Nanobody variants against a Streptomyces helix-two turn-helix protein

The surface this nanobody covers is made of helices and adjoining loops, where a hydrophobic patch of leucine, alanine and proline lies beside a cluster of acidic residues and an arginine. It belongs to an integration host factor-like helix-two turn-helix domain-containing protein from an unclassified Streptomyces.

Target sequence: MAMPVLTPAQRAEARRKAAAVRKERGELMAALKTGSLPLAALLERDDAVVGRIRLRRLVESLPGIGSVRAERLLAKLDISETRRIQGLGPNQRARLLALSPVRNGNRSGSVSLTGVGSR

Starting nanobody: QVQLQESGGGLVQAGGSLRLSCTTSGFGKFLNAYSWFRQAPGEEREFVGAIRREDGRTDYADSVKGRFTISRDNAKNTFYLQMNSLKTEDTAVYYCAASFKKSARVDDPNDFKYWGQGTQVTVSS

Predicted complex (target, then binder):
Amino acid sequence: MAMPVLTPAQRAEARRKAAAVRKERGELMAALKTGSLPLAALLERDDAVVGRIRLRRLVESLPGIGSVRAERLLAKLDISETRRIQGLGPNQRARLLALSPVRNGNRSGSVSLTGVGSR
Amino acid sequence: QVQLQESGGGLVQAGGSLRLSCTTSGFGKFLNAYSWFRQAPGEEREFVGAIRREDGRTDYADSVKGRFTISRDNAKNTFYLQMNSLKTEDTAVYYCAASFKKSARVDDPNDFKYWGQGTQVTVSS
Repeated sequence: MAMPVLTPAQRAEARRKAAAVRKERGELMAALKTGSLPLAALLERDDAVVGRIRLRRLVESLPGIGSVRAERLLAKLDISETRRIQGLGPNQRARLLALSPVRNGNRSGSVSLTGVGSR
Repeated sequence: QVQLQESGGGLVQAGGSLRLSCTTSGFGKFLNAYSWFRQAPGEEREFVGAIRREDGRTDYADSVKGRFTISRDNAKNTFYLQMNSLKTEDTAVYYCAASFKKSARVDDPNDFKYWGQGTQVTVSS
């Protein structure tokens, strides 16, 4: 056998772990959307829950960003919209962070472009 | 923005007890690792102990094991350092620190971006 076959118990555990990852990712993305978690804080995560998020999904989850604004922001970034967060280089991460100004506390709010450094 | 604020420091006799608090503000509910460090004058900052949000696992420096206990109160966005059987060697400025990193090395100050300003603990003989 070229590859090991997982037992039923191993497959069930793998499914449980995958579901937990999807649930946590959904909670983080919802918090990003409502502004209760700023993008800078999200990007401090170093694990696959955040690292495997595709750039398009992340940008669409920014507060106050609909599909039209998301397309505009993605074009400005000049990074593949299918790129995963873990694949971003330092300059690309800096450009992404420039789209999301810091928020005070847990207040709700839309994304505001505040003139944080032009690119 | 996450801000951390220590409280509860002060002067205490050797053998006594003291409880430090670290209150987090802002979007602190998504923090994943919480640590206490301390620094005596002229010495390097020393790991004291830590707690992780996900599973509540705690870790302690050997010098404080059995005497110090870390806990969290999610409802108050606060974590604590209970210090019992205090010794003069425990005299230091105590700092709380926190990280969003899931894999933070809790005993490495470089894995923490958010820090309190410190609170003085003085243990007299």

All structures here are computed, and every statement about binding is a prediction drawn from a modelled interface, not a measurement. Residues are numbered sequentially along each chain, without an antibody numbering scheme.

In the starting design, the binder's CDR1 sets Phe27 and Phe30 on the hydrophobic patch, while its CDR3 lies mainly along the target from Ala41 to Asp47. Each round makes one mutation in the best design so far and is compared with that design.

Round 1 changes the binder's Phe30 to Ser, in CDR1, and the variant ranks lower. Phe30 rests against the target's Leu28, Ala31 and Leu37, and a small polar serine probably leaves those side chains uncovered. The variant has no reliable pose, so its own contacts are unknown.

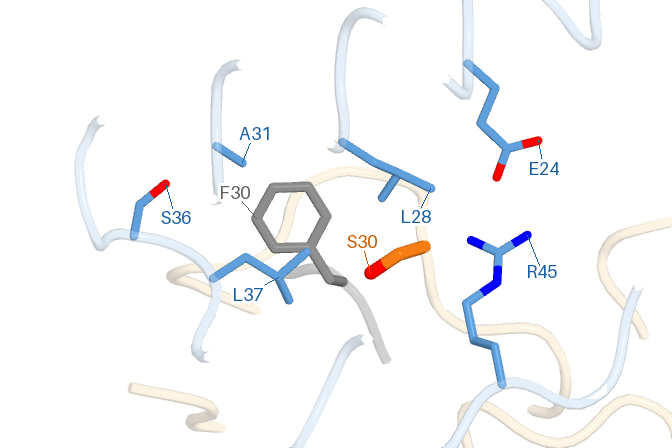
Phe30 to Ser near the target's Leu28, Ala31 and Leu37, with the old side chain gray, the new one orange and target residues blue. Each close-up shows one of several predicted models, with close polar atoms joined by dashes; the text follows the consensus of the predictions, so the two can differ.

In round 2, Lys101 to His in CDR3 is predicted to impair binding. The lysine lies against the target's Asp46. Histidine is shorter, stiffer and mostly neutral, and its ring may fit poorly there, though the modelled complex is too uncertain to show this.

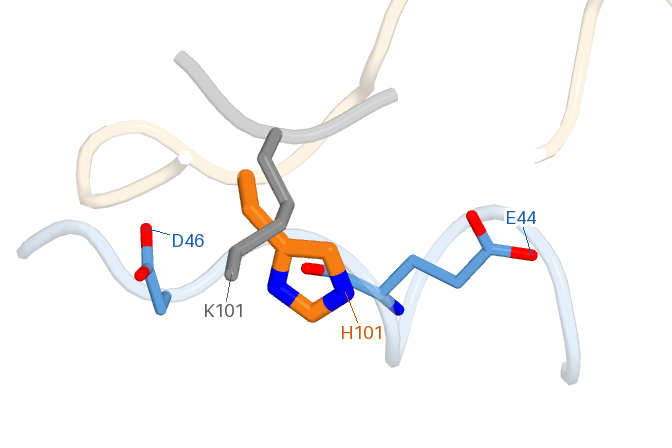
Lys101 to His, with the target's Glu44 and Asp46.

Phe30 to Asn, in round 3, is predicted to destabilize the complex. The asparagine cannot be placed with confidence, but an amide needs hydrogen-bond partners, which the target's leucine and alanine side chains cannot supply.

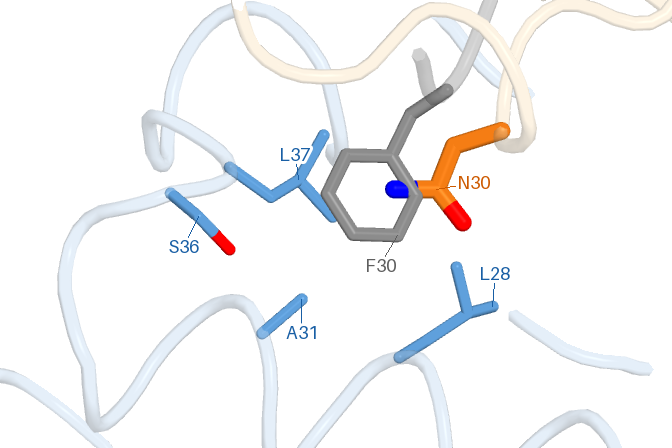
Phe30 to Asn beside target residues Leu28, Ala31, Ser36 and Leu37.

Round 4 takes Phe100 to Trp in CDR3, and the design ranks lower. Phe100 sits against the target's helical residues Ala41 and Glu44. The larger indole may be too bulky for that spot, although no dependable pose is available to confirm it.

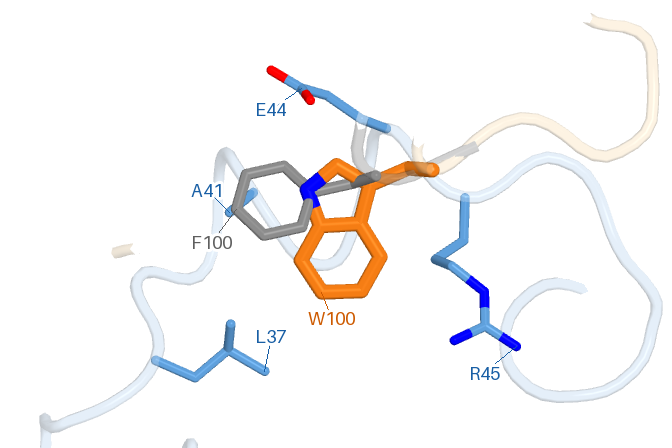
Phe100 to Trp, with the target's Leu37, Ala41, Glu44 and Arg45.

With Phe30 to Arg in round 5, the design ranks far lower. The swap removes the ring from the target's Leu28, Ala31 and Leu37 and offers a charge that would presumably be costly to bury there. Where the arginine settles is unresolved.

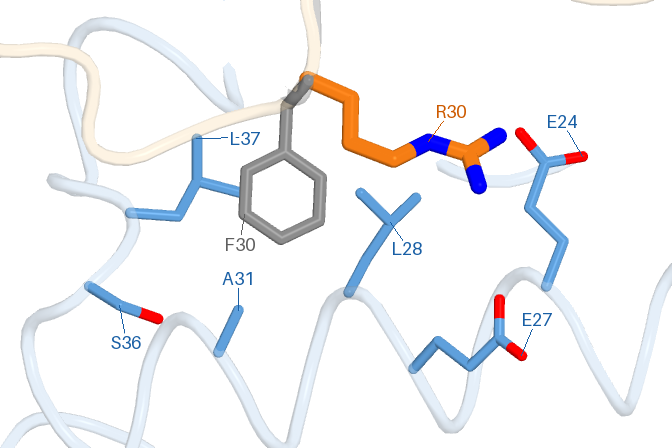
Phe30 to Arg, with the variant laid onto the earlier design's pose near the target's Glu24, Glu27, Leu28, Ala31 and Leu37.

Round 6, Lys101 to Ser, leaves the ranking about the same. Where the lysine leans on the target's Asp46, the serine forms a hydrogen bond to it, and the binder shifts its pose. A positive charge therefore seems dispensable here. The mutation is not carried forward.

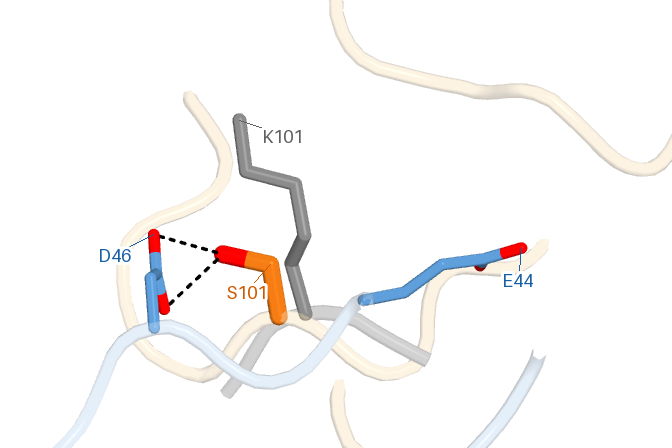
Lys101 to Ser beside the target's Glu44 and Asp46.

In round 7, Phe30 to Gln is predicted to impair binding severely. Glutamine reaches farther than asparagine but ends in the same polar amide, so length alone apparently cannot replace the ring's hydrophobic contact. No trustworthy pose emerges.

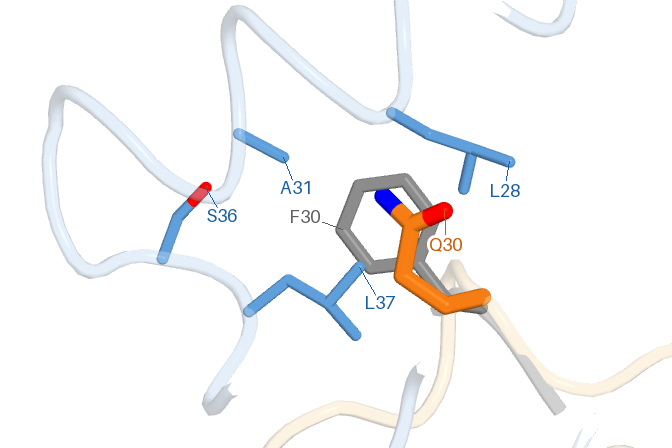
Phe30 to Gln, with target residues Leu28, Ala31, Ser36 and Leu37.

Round 8 changes Phe30 to Thr, which is predicted to destabilize the complex greatly. Short, branched and partly polar, threonine is unlikely to span the patch that phenylalanine covers. Its placement is uncertain, and the contacts do not explain why it fares worse than serine.

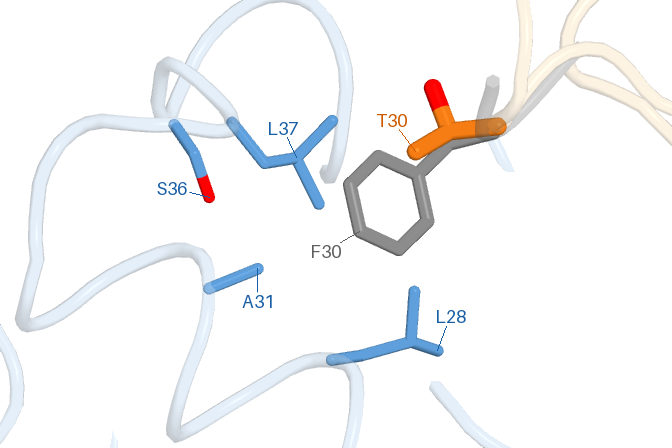
Phe30 to Thr, with the variant overlaid on the earlier design's pose by the target's Leu28, Ala31, Ser36 and Leu37.

Lys101 to Tyr, the mutation in round 9, ranks far lower. The model cannot say reliably what replaces the lysine's contact with the target's Asp46. Since serine is tolerated and histidine is not, the likely trouble is a rigid ring at this position, with the larger ring costing more.

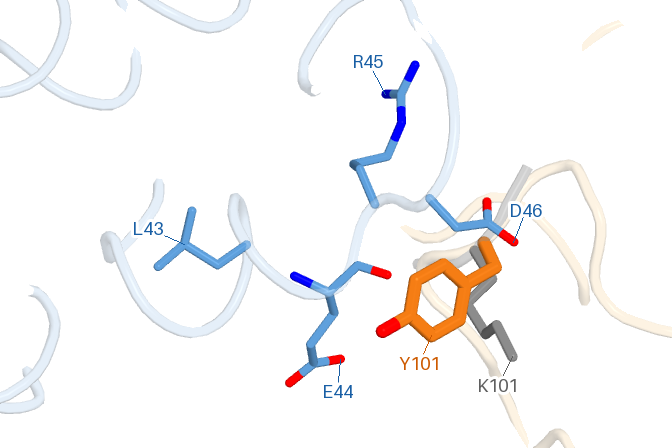
Lys101 to Tyr, with the variant laid onto the earlier design's pose beside the target's Leu43, Glu44, Arg45 and Asp46.

In round 10, Phe100 to Asp is predicted to impair binding sharply. Aspartate gives up the nonpolar surface that meets the target's Ala41 and Glu44, and it would bring a negative charge close to that glutamate. Both are plausible causes, though the variant's pose is in doubt.

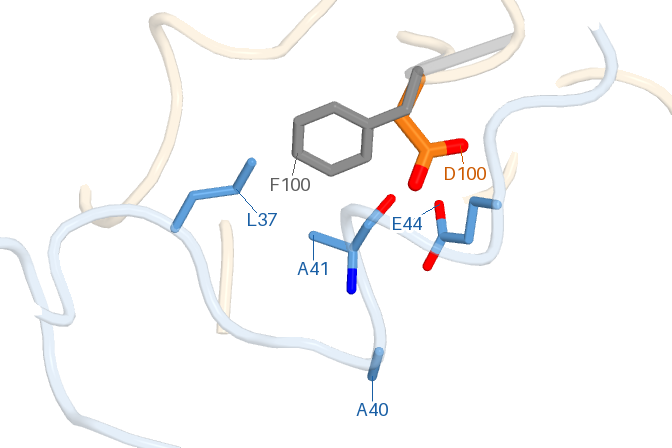
Phe100 to Asp, with the variant overlaid on the earlier design's pose near the target's Leu37, Ala40, Ala41 and Glu44.

Round 11 changes Lys102 to Tyr in CDR3, with little effect on predicted binding. The lysine forms a salt bridge with the target's Glu24 and touches Asp47, but also lies against the positively charged Arg45. Tyrosine keeps the Asp47 contact and the backbone hydrogen bond to the target's Asp46, while dropping the contacts with Glu24 and Arg45. The lost attraction and the relieved repulsion may roughly cancel. Lys102 stays.

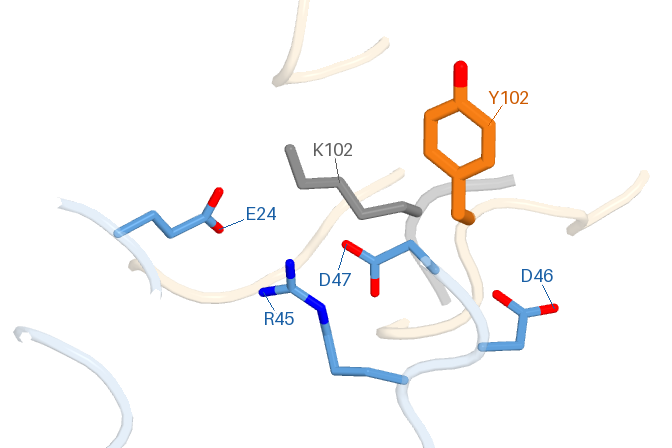
Lys102 to Tyr among the target's Glu24, Arg45, Asp46 and Asp47.

Asn32 to Arg, in CDR1, ranks about level with the best design so far in round 12. The asparagine only grazes the target's Arg45. Arginine lies against it and makes a salt bridge with the target's Glu24, while the pose shifts and the binder's Arg53 is no longer close to Arg45. The new arginine puts its own positive charge beside Arg45, however, which may offset those gains. The starting design remains the best so far.

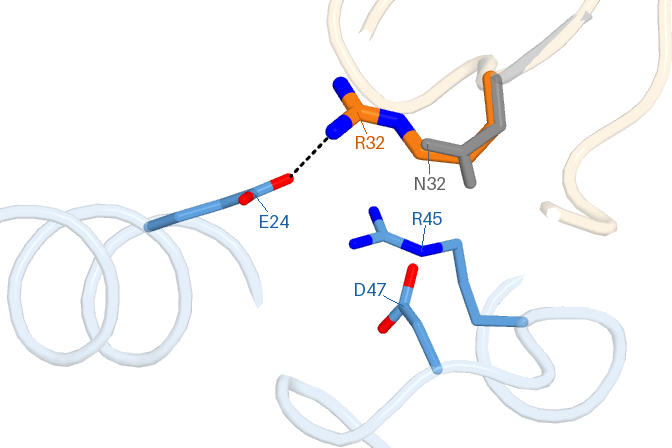
Asn32 to Arg, with the old binder laid onto the new pose near the target's Glu24, Arg45 and Asp47.

Round 13 takes Phe100 to Leu, and the design ranks far higher. Leucine meets the same target residues as phenylalanine, Ala41 and Glu44, so the contacts alone do not explain the gain. Taken with the tryptophan and aspartate results, it suggests a site that suits a hydrophobic side chain more compact than an aromatic ring. Leu100 is carried forward.

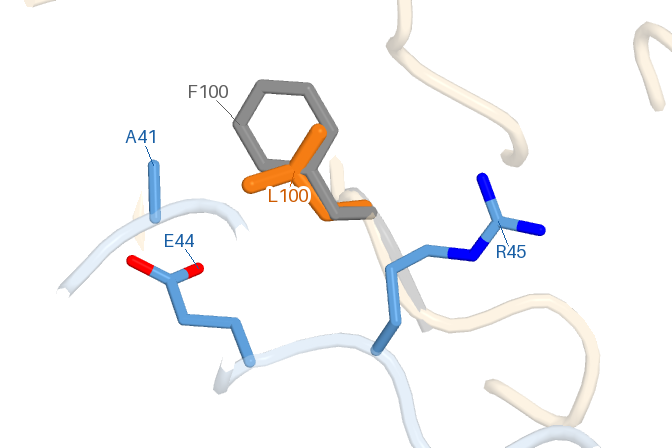
Phe100 to Leu, with the old binder laid onto the new pose beside the target's Ala41, Glu44 and Arg45.

In round 14, Leu31 to Phe in CDR1 is predicted to improve binding over the Leu100 design. Neither side chain makes a consistent contact with the target. The effect may be indirect, perhaps through the shape of the loop that presents Phe30. Phe31 is kept alongside Leu100.

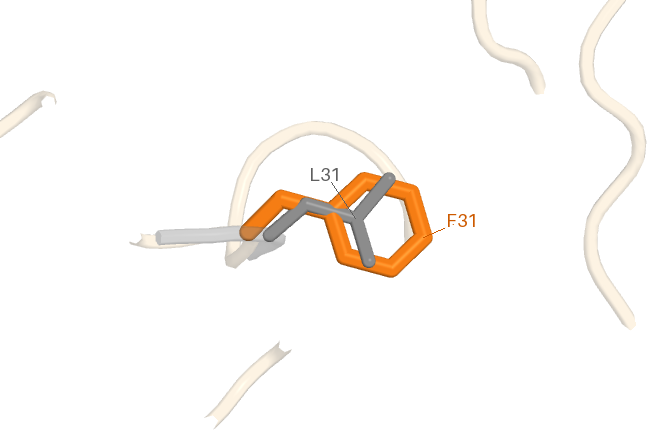
Leu31 to Phe, with no target residue close enough to be drawn.

Round 15 changes Asn32 to Leu, which is predicted to stabilize the complex. In the best design so far, the asparagine merely brushes the target's Glu24 and Arg45, whereas leucine nestles against Arg45 and Asp47. Elsewhere in the binder, Phe30 gains a backbone hydrogen bond to Arg45, Leu100 comes into contact with that same arginine, and Ser103 gains a backbone hydrogen bond to the target's Asp46. The binder's Lys102 loses both its salt bridge with Glu24 and its closeness to the charge of Arg45. Unlike arginine at this position, leucine can cover Arg45 without repelling it, which probably helps the loops seat more snugly. Leu32 is kept.

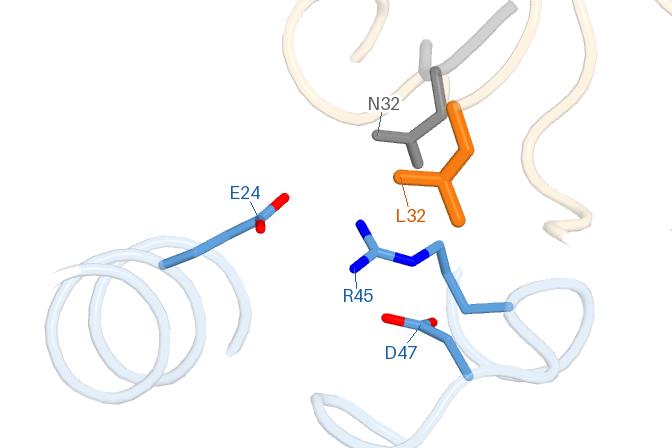
Asn32 to Leu, with the target's Glu24, Arg45 and Asp47.

The best design overall combines Phe100 to Leu, Leu31 to Phe and Asn32 to Leu. It ranks far higher than the start, and its interface is predicted with confidence.

Final nanobody: QVQLQESGGGLVQAGGSLRLSCTTSGFGKFFLAYSWFRQAPGEEREFVGAIRREDGRTDYADSVKGRFTISRDNAKNTFYLQMNSLKTEDTAVYYCAASLKKSARVDDPNDFKYWGQGTQVTVSS

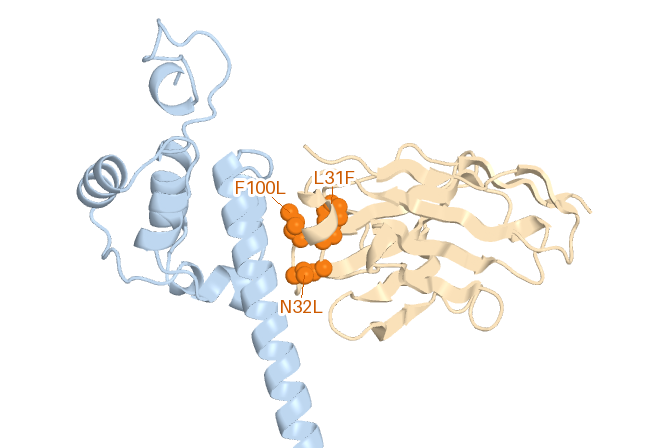
The whole final complex, with the target pale blue, the binder pale orange and the side chains that differ from the start as orange spheres.

Against this target, the predictions favor a binder that covers the hydrophobic patch with large nonpolar side chains. The binder's Phe30 lies on the target's Leu28, Ala31 and Leu37, and in the final design it also reaches Glu24 and Glu27. Its neighbor Phe27, never varied, covers the target's Leu37, Pro38 and Ala41. Leucine is favored at binder positions 32 and 100, both against the target's Arg45, and phenylalanine at 31 despite having no steady contact.

The acidic stretch is met largely by polar groups. The binder's Lys102 and Ser103 hydrogen-bond to the target's Asp46, while the target's Glu44 takes a salt bridge from Lys113 and a hydrogen bond from Tyr114. Of those binder residues only Lys102 is varied, and tyrosine serves about as well there. Position 101 accepts lysine or serine. The predictions argue against polar or charged side chains at 30, rings at 101, and aromatic bulk or a negative charge at 100, and they show no net benefit from adding a positive charge at 32, beside the target's Arg45.